A phenylalanine flanked by acidic residues marks one side of the binding site on this target, a bacterial HPt domain-containing protein. The rest of the site is mostly helical, with a hydrophobic patch, an acidic loop and a stretch of very small side chains.

The target sequence is: MNALKWDREFAMEQAADDRELLQELLTIFKDSLQADVLLIEQGLEEESPSKVCSAAHSIKGASASLGIMGIKELALIIEEESRAGGLETARLKLPELQSLLHQVQNL

The starting binder is an antibody Fv: VH: QVQLVQSGAEVKKPGASVKVSCKAFGYTSTRYAIHWVRQAPGQGLEWVGWIIFHNGKTRYAQKFQGRVTMTRDTSISTAYMELSRLRSDDTAVYYCARSPLLALPVFDSWGQGTMVTVSS VL: DIQMTQSPSSVSASVGDRVTIACQASQYIRYGLNWYQQRPGKAPQLLIYAADILHSGVPSRFSGSGSGTDFTLTINSLQPEDFATYYCQQSNGRPITFGGGTKLEIK

All structures and effects on binding described here come from a computational model, and none is measured in a laboratory. Binder residues carry H: for the heavy chain or L: for the light chain, and target residues have no prefix. Numbering is sequential along each chain. Each trial is compared with the baseline, the best design so far.

## Trial 1: L:Y31 and L:D52

In CDR-L1, L:Y31 hydrogen-bonds to D7 and rests against F10 and M69. In CDR-L2, L:D52 forms a salt bridge with K72. True or false: the L:Y31->V + L:D52->Y variant binds less tightly than the starting design?

Prediction: True, it is expected to bind less tightly, and the baseline stays. The model cannot place the variant reliably. Losing the aromatic contact or the charge pair could be responsible, but the trial does not separate them.

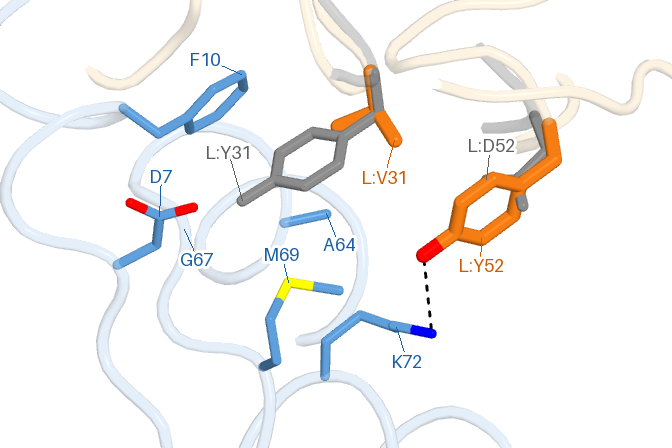
L:Y31->V + L:D52->Y near D7, F10, M69 and K72, with old side chains gray, new ones orange and target residues blue. The close-ups each come from a single predicted structure, whose polar contacts are dashed; a bond that most other predictions lack is treated as absent in the text.

## Trial 2: H:R59

H:R59, in CDR-H2, hydrogen-bonds to the backbone of A16. How does H:R59->D rate as a change to binding?

Prediction: Harmful, most likely, so it is dropped. No dependable binding pose emerges. Aspartate cannot donate the same hydrogen bond, and its negative charge probably sits poorly beside the loop carrying D17 and D18.

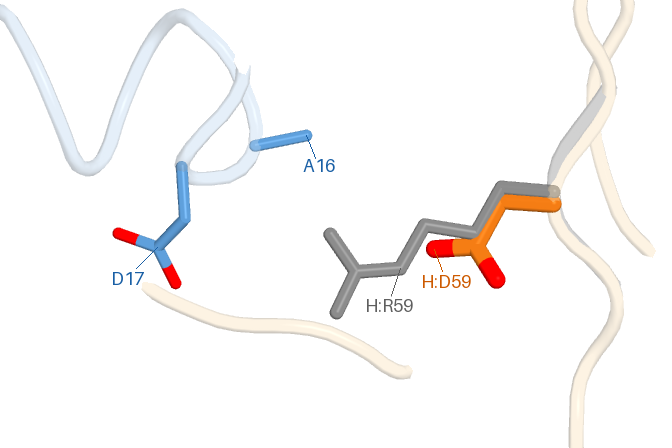
H:R59->D near A16 and D17, with the variant laid onto the baseline's pose.

## Trial 3: H:R59 and L:R30

While H:R59 holds the A16 backbone, L:R30 in CDR-L1 lies against F10 and forms salt bridges with D7, E9 and E13. Does H:R59->K + L:R30->F make the binder stick better?

Prediction: No, modelled binding is worse, and neither mutation is kept. The pose is uncertain. Lysine preserves a positive charge, whereas phenylalanine removes one from an acidic cluster. That makes L:R30->F the likelier cause, though either may contribute.

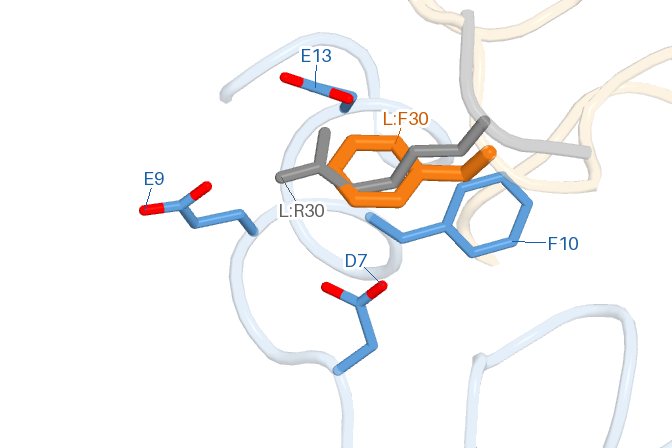
L:R30->F near D7, E9, F10 and E13, overlaid on the baseline's pose.

## Trial 4: H:S99

H:S99, in CDR-H3, makes no consistent contact with the target. True or false: the H:S99->A variant binds less tightly than the baseline?

Prediction: False; it is predicted to bind more tightly and becomes the baseline. The alanine has no lasting contact either, although H:R59 now also rests against A16. The contacts do not readily explain the gain, which may reflect a change in loop shape.

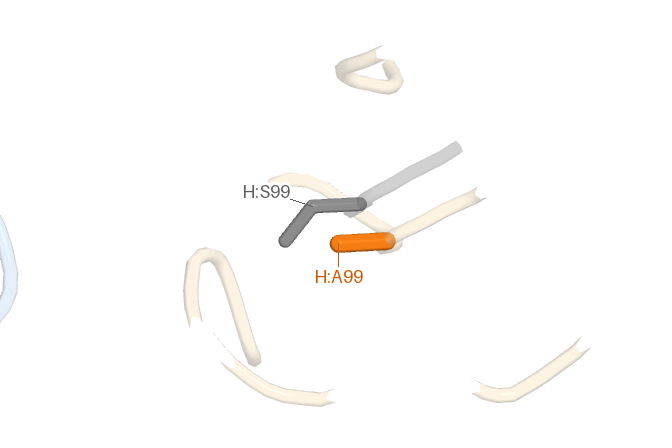
H:S99->A, with no target residue close enough to draw.

## Trial 5: H:A103 and L:S91

In this baseline, H:A103 in CDR-H3 only grazes S65, and L:S91 in CDR-L3 just reaches Q14. How does H:A103->F + L:S91->A rate for binding?

Prediction: Beneficial, most likely, and by a large margin. Both mutations are carried forward. H:F103 lies across G61, A62 and S65, while L:A91 still only brushes Q14. Nearby, H:L101 gains contact with L21 and E24, and H:L102 with A62, although the salt bridges from H:K57 to E20 and L:D52 to K72 disappear. The target's small side chains plausibly leave room for a ring to settle against the helix, but this trial alone cannot assign the credit.

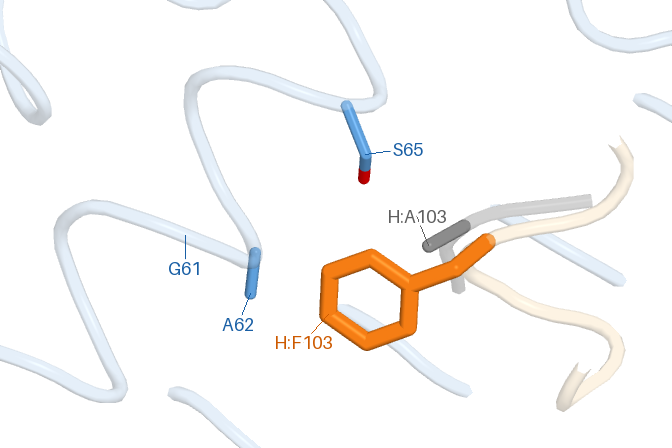
H:A103->F beside G61, A62 and S65.

## Trial 6: H:H54

H:H54, in CDR-H2, hydrogen-bonds to E24. Would H:H54->N help the binder hold the target?

Prediction: No, computed binding is far worse, so histidine stays. Asparagine keeps the bond to E24, and H:W50 gains contact with A16. However, H:L101 loses L21, H:L102 loses L25, and the L:L54 backbone loses its hydrogen bond to H57. The histidine ring may help seat the neighbouring loops in a way that the hydrogen bond alone does not.

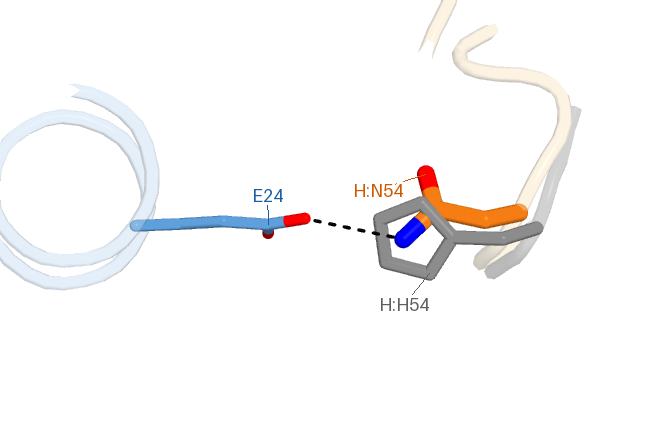
H:H54->N beside E24.

## Trial 7: H:L104 and L:R94

H:L104 in CDR-H3 lightly touches Q14 and L21, and L:R94 in CDR-L3 skims E13, A16 and D17. True or false: H:L104->F + L:R94->K weakens binding?

Prediction: True, modelled binding is weaker, and the pair is discarded. H:F104 presses against Q14, L21 and L25, while L:K94 contacts A16 and forms a salt bridge with D17. Yet H:L101 loses L21, and H:L102 loses L25 and its backbone hydrogen bond to S65. The larger ring may displace its neighbours, though the lysine could share the blame.

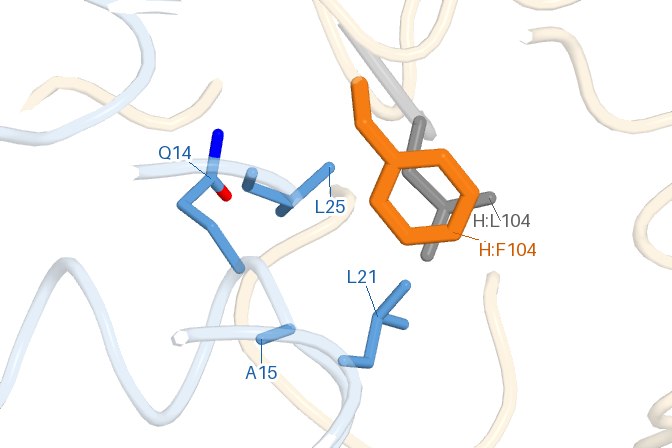
H:L104->F among Q14, A15, L21 and L25.

## Trial 8: L:G32

L:G32, in CDR-L1, scarcely reaches F10. How would you rate L:G32->A for binding?

Prediction: Most likely beneficial, and it joins the baseline. The alanine sits against F10. Elsewhere, H:W50 meets A16, H:K57 regains its salt bridge with E20, and L:R94 hydrogen-bonds to the E13 backbone. The added methyl group probably fills a small gap beside the ring and may also steady the loop.

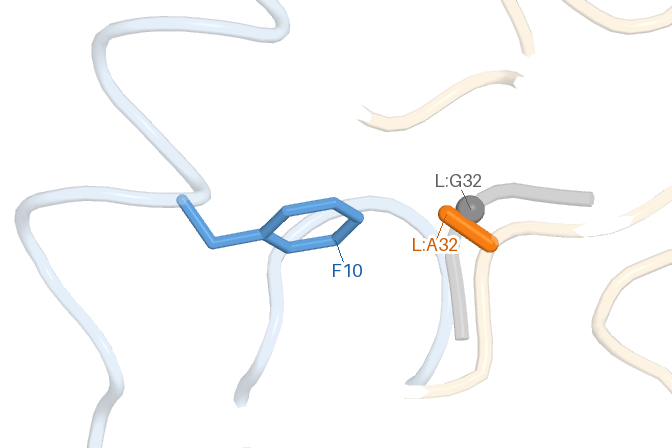
L:G32->A beside F10.

## Trial 9: H:L101

H:L101, in CDR-H3, nestles among L21, E24, L25 and I28. Does H:L101->F give the binder a better grip?

Prediction: No, binding is expected to be far worse, so leucine stays. Phenylalanine reaches the same residues, but H:L102 loses A62 and L66, and H:F103 loses S65. Extra bulk against one helix seems to lift the loop away from the other.

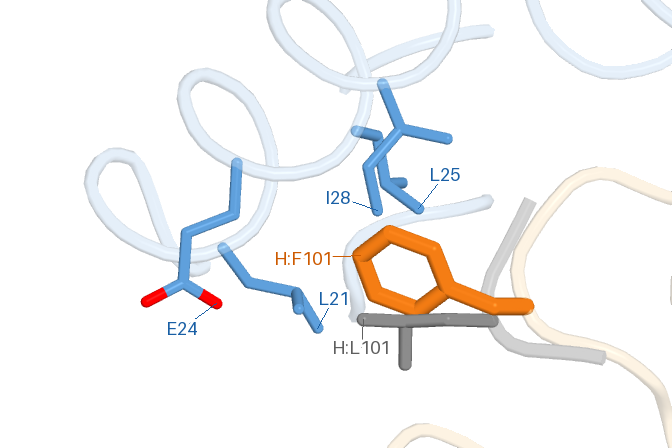
H:L101->F among L21, E24, L25 and I28.

## Trial 10: H:W50

H:W50, in CDR-H2, leans on A16. True or false: the H:W50->L variant holds the target less tightly than the baseline?

Prediction: True, far less tightly in the model, and tryptophan is retained. Leucine makes no consistent target contact and is probably too short to reach A16. The penalty is large for so modest a contact, so the broad ring may also support the surrounding binder loops.

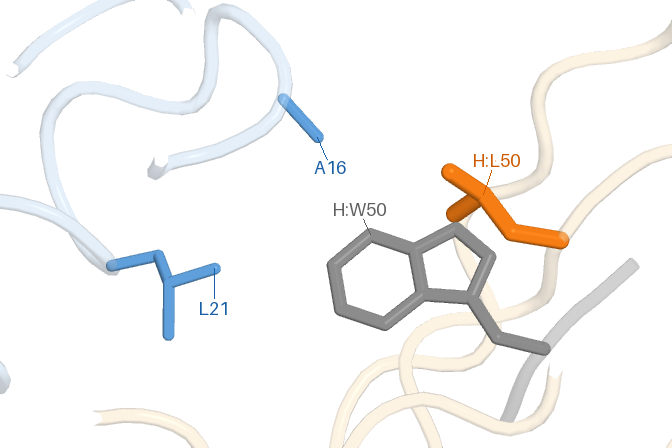
H:W50->L near A16 and L21.

## Trial 11: H:K57

H:K57, in CDR-H2, forms salt bridges with D18 and E20. How does H:K57->N rate as a change to binding?

Prediction: Neutral, most likely, and the baseline is unchanged. Asparagine gives up the salt bridges and only brushes D18. These charge pairs may be exposed to water, where they would add little net stability.

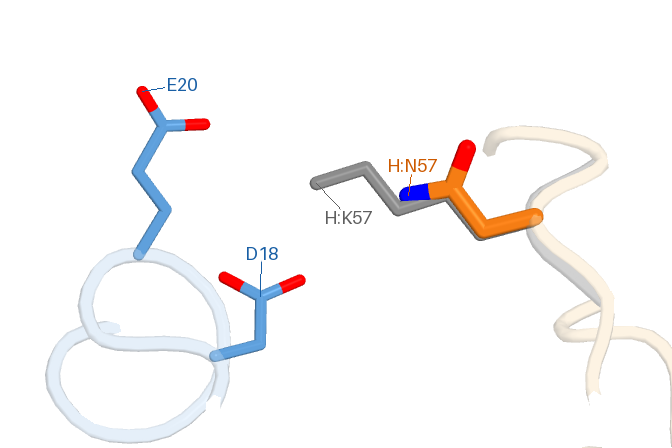
H:K57->N near D18 and E20.

## Trial 12: L:R30

L:R30 now pairs with D7 and E9 while lying against F10. Does L:R30->L make the binder stick better?

Prediction: No, it makes predicted binding far worse and is dropped. The model finds no reliable pose. Leucine is hydrophobic enough to suit F10 but cannot pair with the acids, which suggests that arginine's charge and reach matter here.

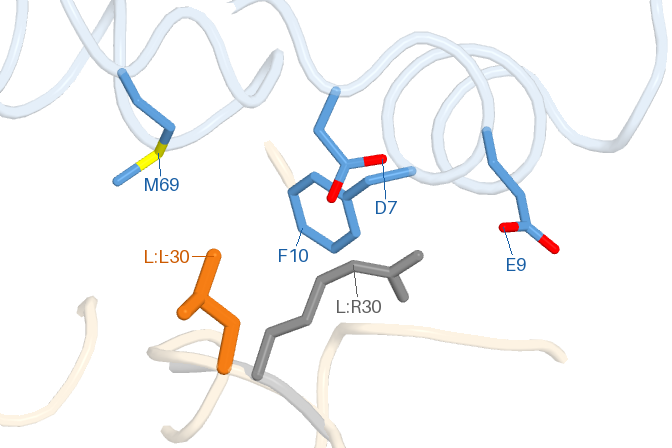
L:R30->L near D7, E9, F10 and M69, overlaid on the baseline's pose.

## Trial 13: L:I53

L:I53, in CDR-L2, rests against K60. True or false: L:I53->S loosens binding?

Prediction: True, computed binding is much weaker, so isoleucine stays. Serine hydrogen-bonds to K60, H:H54 settles against E24, and H:L104 reaches F10 and S65. Meanwhile, H:L101 loses L21, E24 and L25. The new polar bond apparently cannot replace isoleucine's nonpolar bulk, which may help position the whole binder.

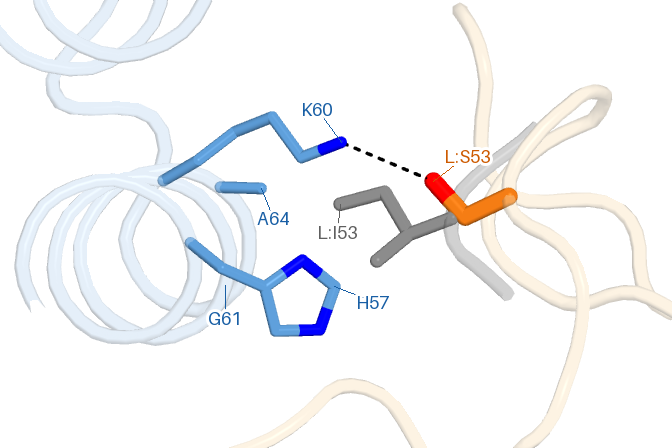
L:I53->S near H57, K60, G61 and A64.

## Trial 14: L:R30 and L:Y31

L:R30 engages D7, E9 and F10. Its neighbour L:Y31 contacts F10, A64 and M69 and hydrogen-bonds to the A64 backbone. How would you rate L:R30->M + L:Y31->D?

Prediction: Most likely very harmful to binding, and neither is kept. The binder shifts, bringing L:M30 against K72 and L:D31 into a salt bridge with K60, close to the like-charged E79. CDR-H2 rearranges too, with H:W50 leaving A16. Removing a positive charge and an aromatic ring while adding an acid probably spoils the match to the acidic surroundings of F10.

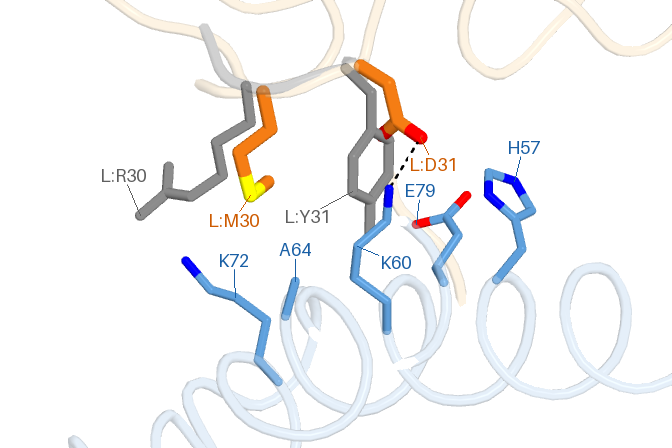
L:R30->M + L:Y31->D near K60, A64, K72 and E79, with the baseline binder laid onto the new pose.

## Trial 15: L:A91

L:A91 now hydrogen-bonds to Q14 through its backbone. Does restoring the starting residue with L:A91->S improve binding?

Prediction: No, modelled binding stays roughly where it is, and alanine remains. Serine makes the same backbone bond, so the choice between these side chains seems unimportant. This points to H:A103->F as the main source of the gain in trial 5.

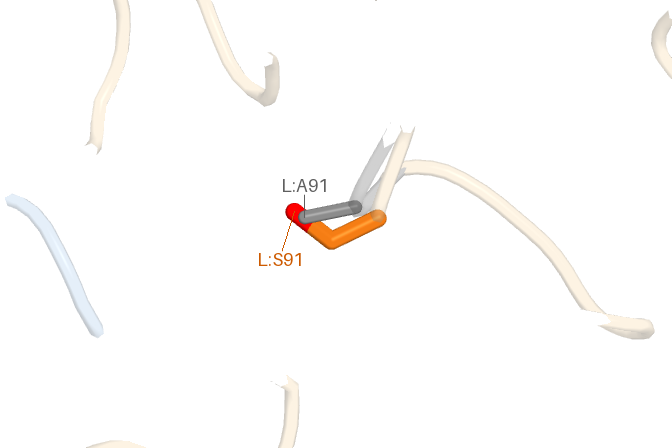
L:A91->S, with no target residue near enough to be shown.

## Which design comes out best?

The baseline set in trial 8 is the best overall. It carries H:S99->A + H:A103->F + L:G32->A + L:S91->A and is predicted to bind far better than the starting design.

Its sequence is: VH: QVQLVQSGAEVKKPGASVKVSCKAFGYTSTRYAIHWVRQAPGQGLEWVGWIIFHNGKTRYAQKFQGRVTMTRDTSISTAYMELSRLRSDDTAVYYCARAPLLFLPVFDSWGQGTMVTVSS VL: DIQMTQSPSSVSASVGDRVTIACQASQYIRYALNWYQQRPGKAPQLLIYAADILHSGVPSRFSGSGSGTDFTLTINSLQPEDFATYYCQQANGRPITFGGGTKLEIK

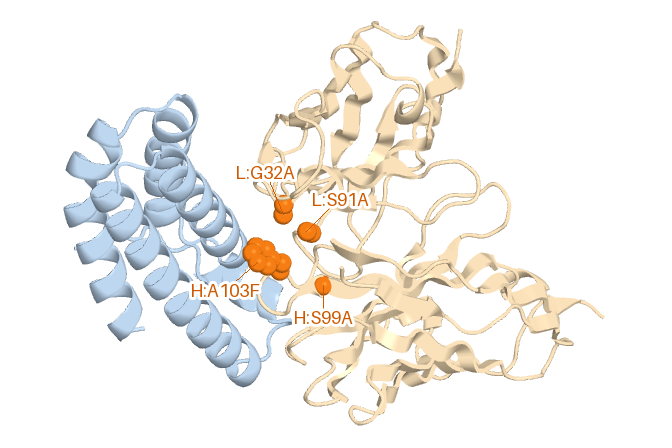
The whole final complex, with the target pale blue, the binder pale orange and side chains that differ from the start as orange spheres.

## What does this target want from a binder?

The predictions favor a hydrophobic CDR-H3 sized to the helices it spans. H:L101 fits against L21, L25 and I28, H:L102 reaches I28, F29, A62 and L66, and aromatic H:F103 covers the small residues G61, A62 and S65. H:A99 appears to help indirectly.

Around F10, they favor positively charged L:R30 for the neighbouring acids and small, nonpolar L:A32 against the ring. Aromatic L:Y31 also looks worth keeping, although it is never changed alone. Further support comes from the rings of H:W50 and H:H54, hydrophobic L:I53 against K60, and H:R59 beside the acidic loop. H:K57 tolerates asparagine, and L:A91 tolerates serine.

The predictions disfavor a hydrophobic replacement for L:R30, an acid at H:R59, extra bulk at H:L101 and possibly H:L104, and smaller side chains at H:W50, H:H54 or L:I53. They also warn against accepting a new local contact when it pulls the CDR-H3 leucines away from the target's hydrophobic patch.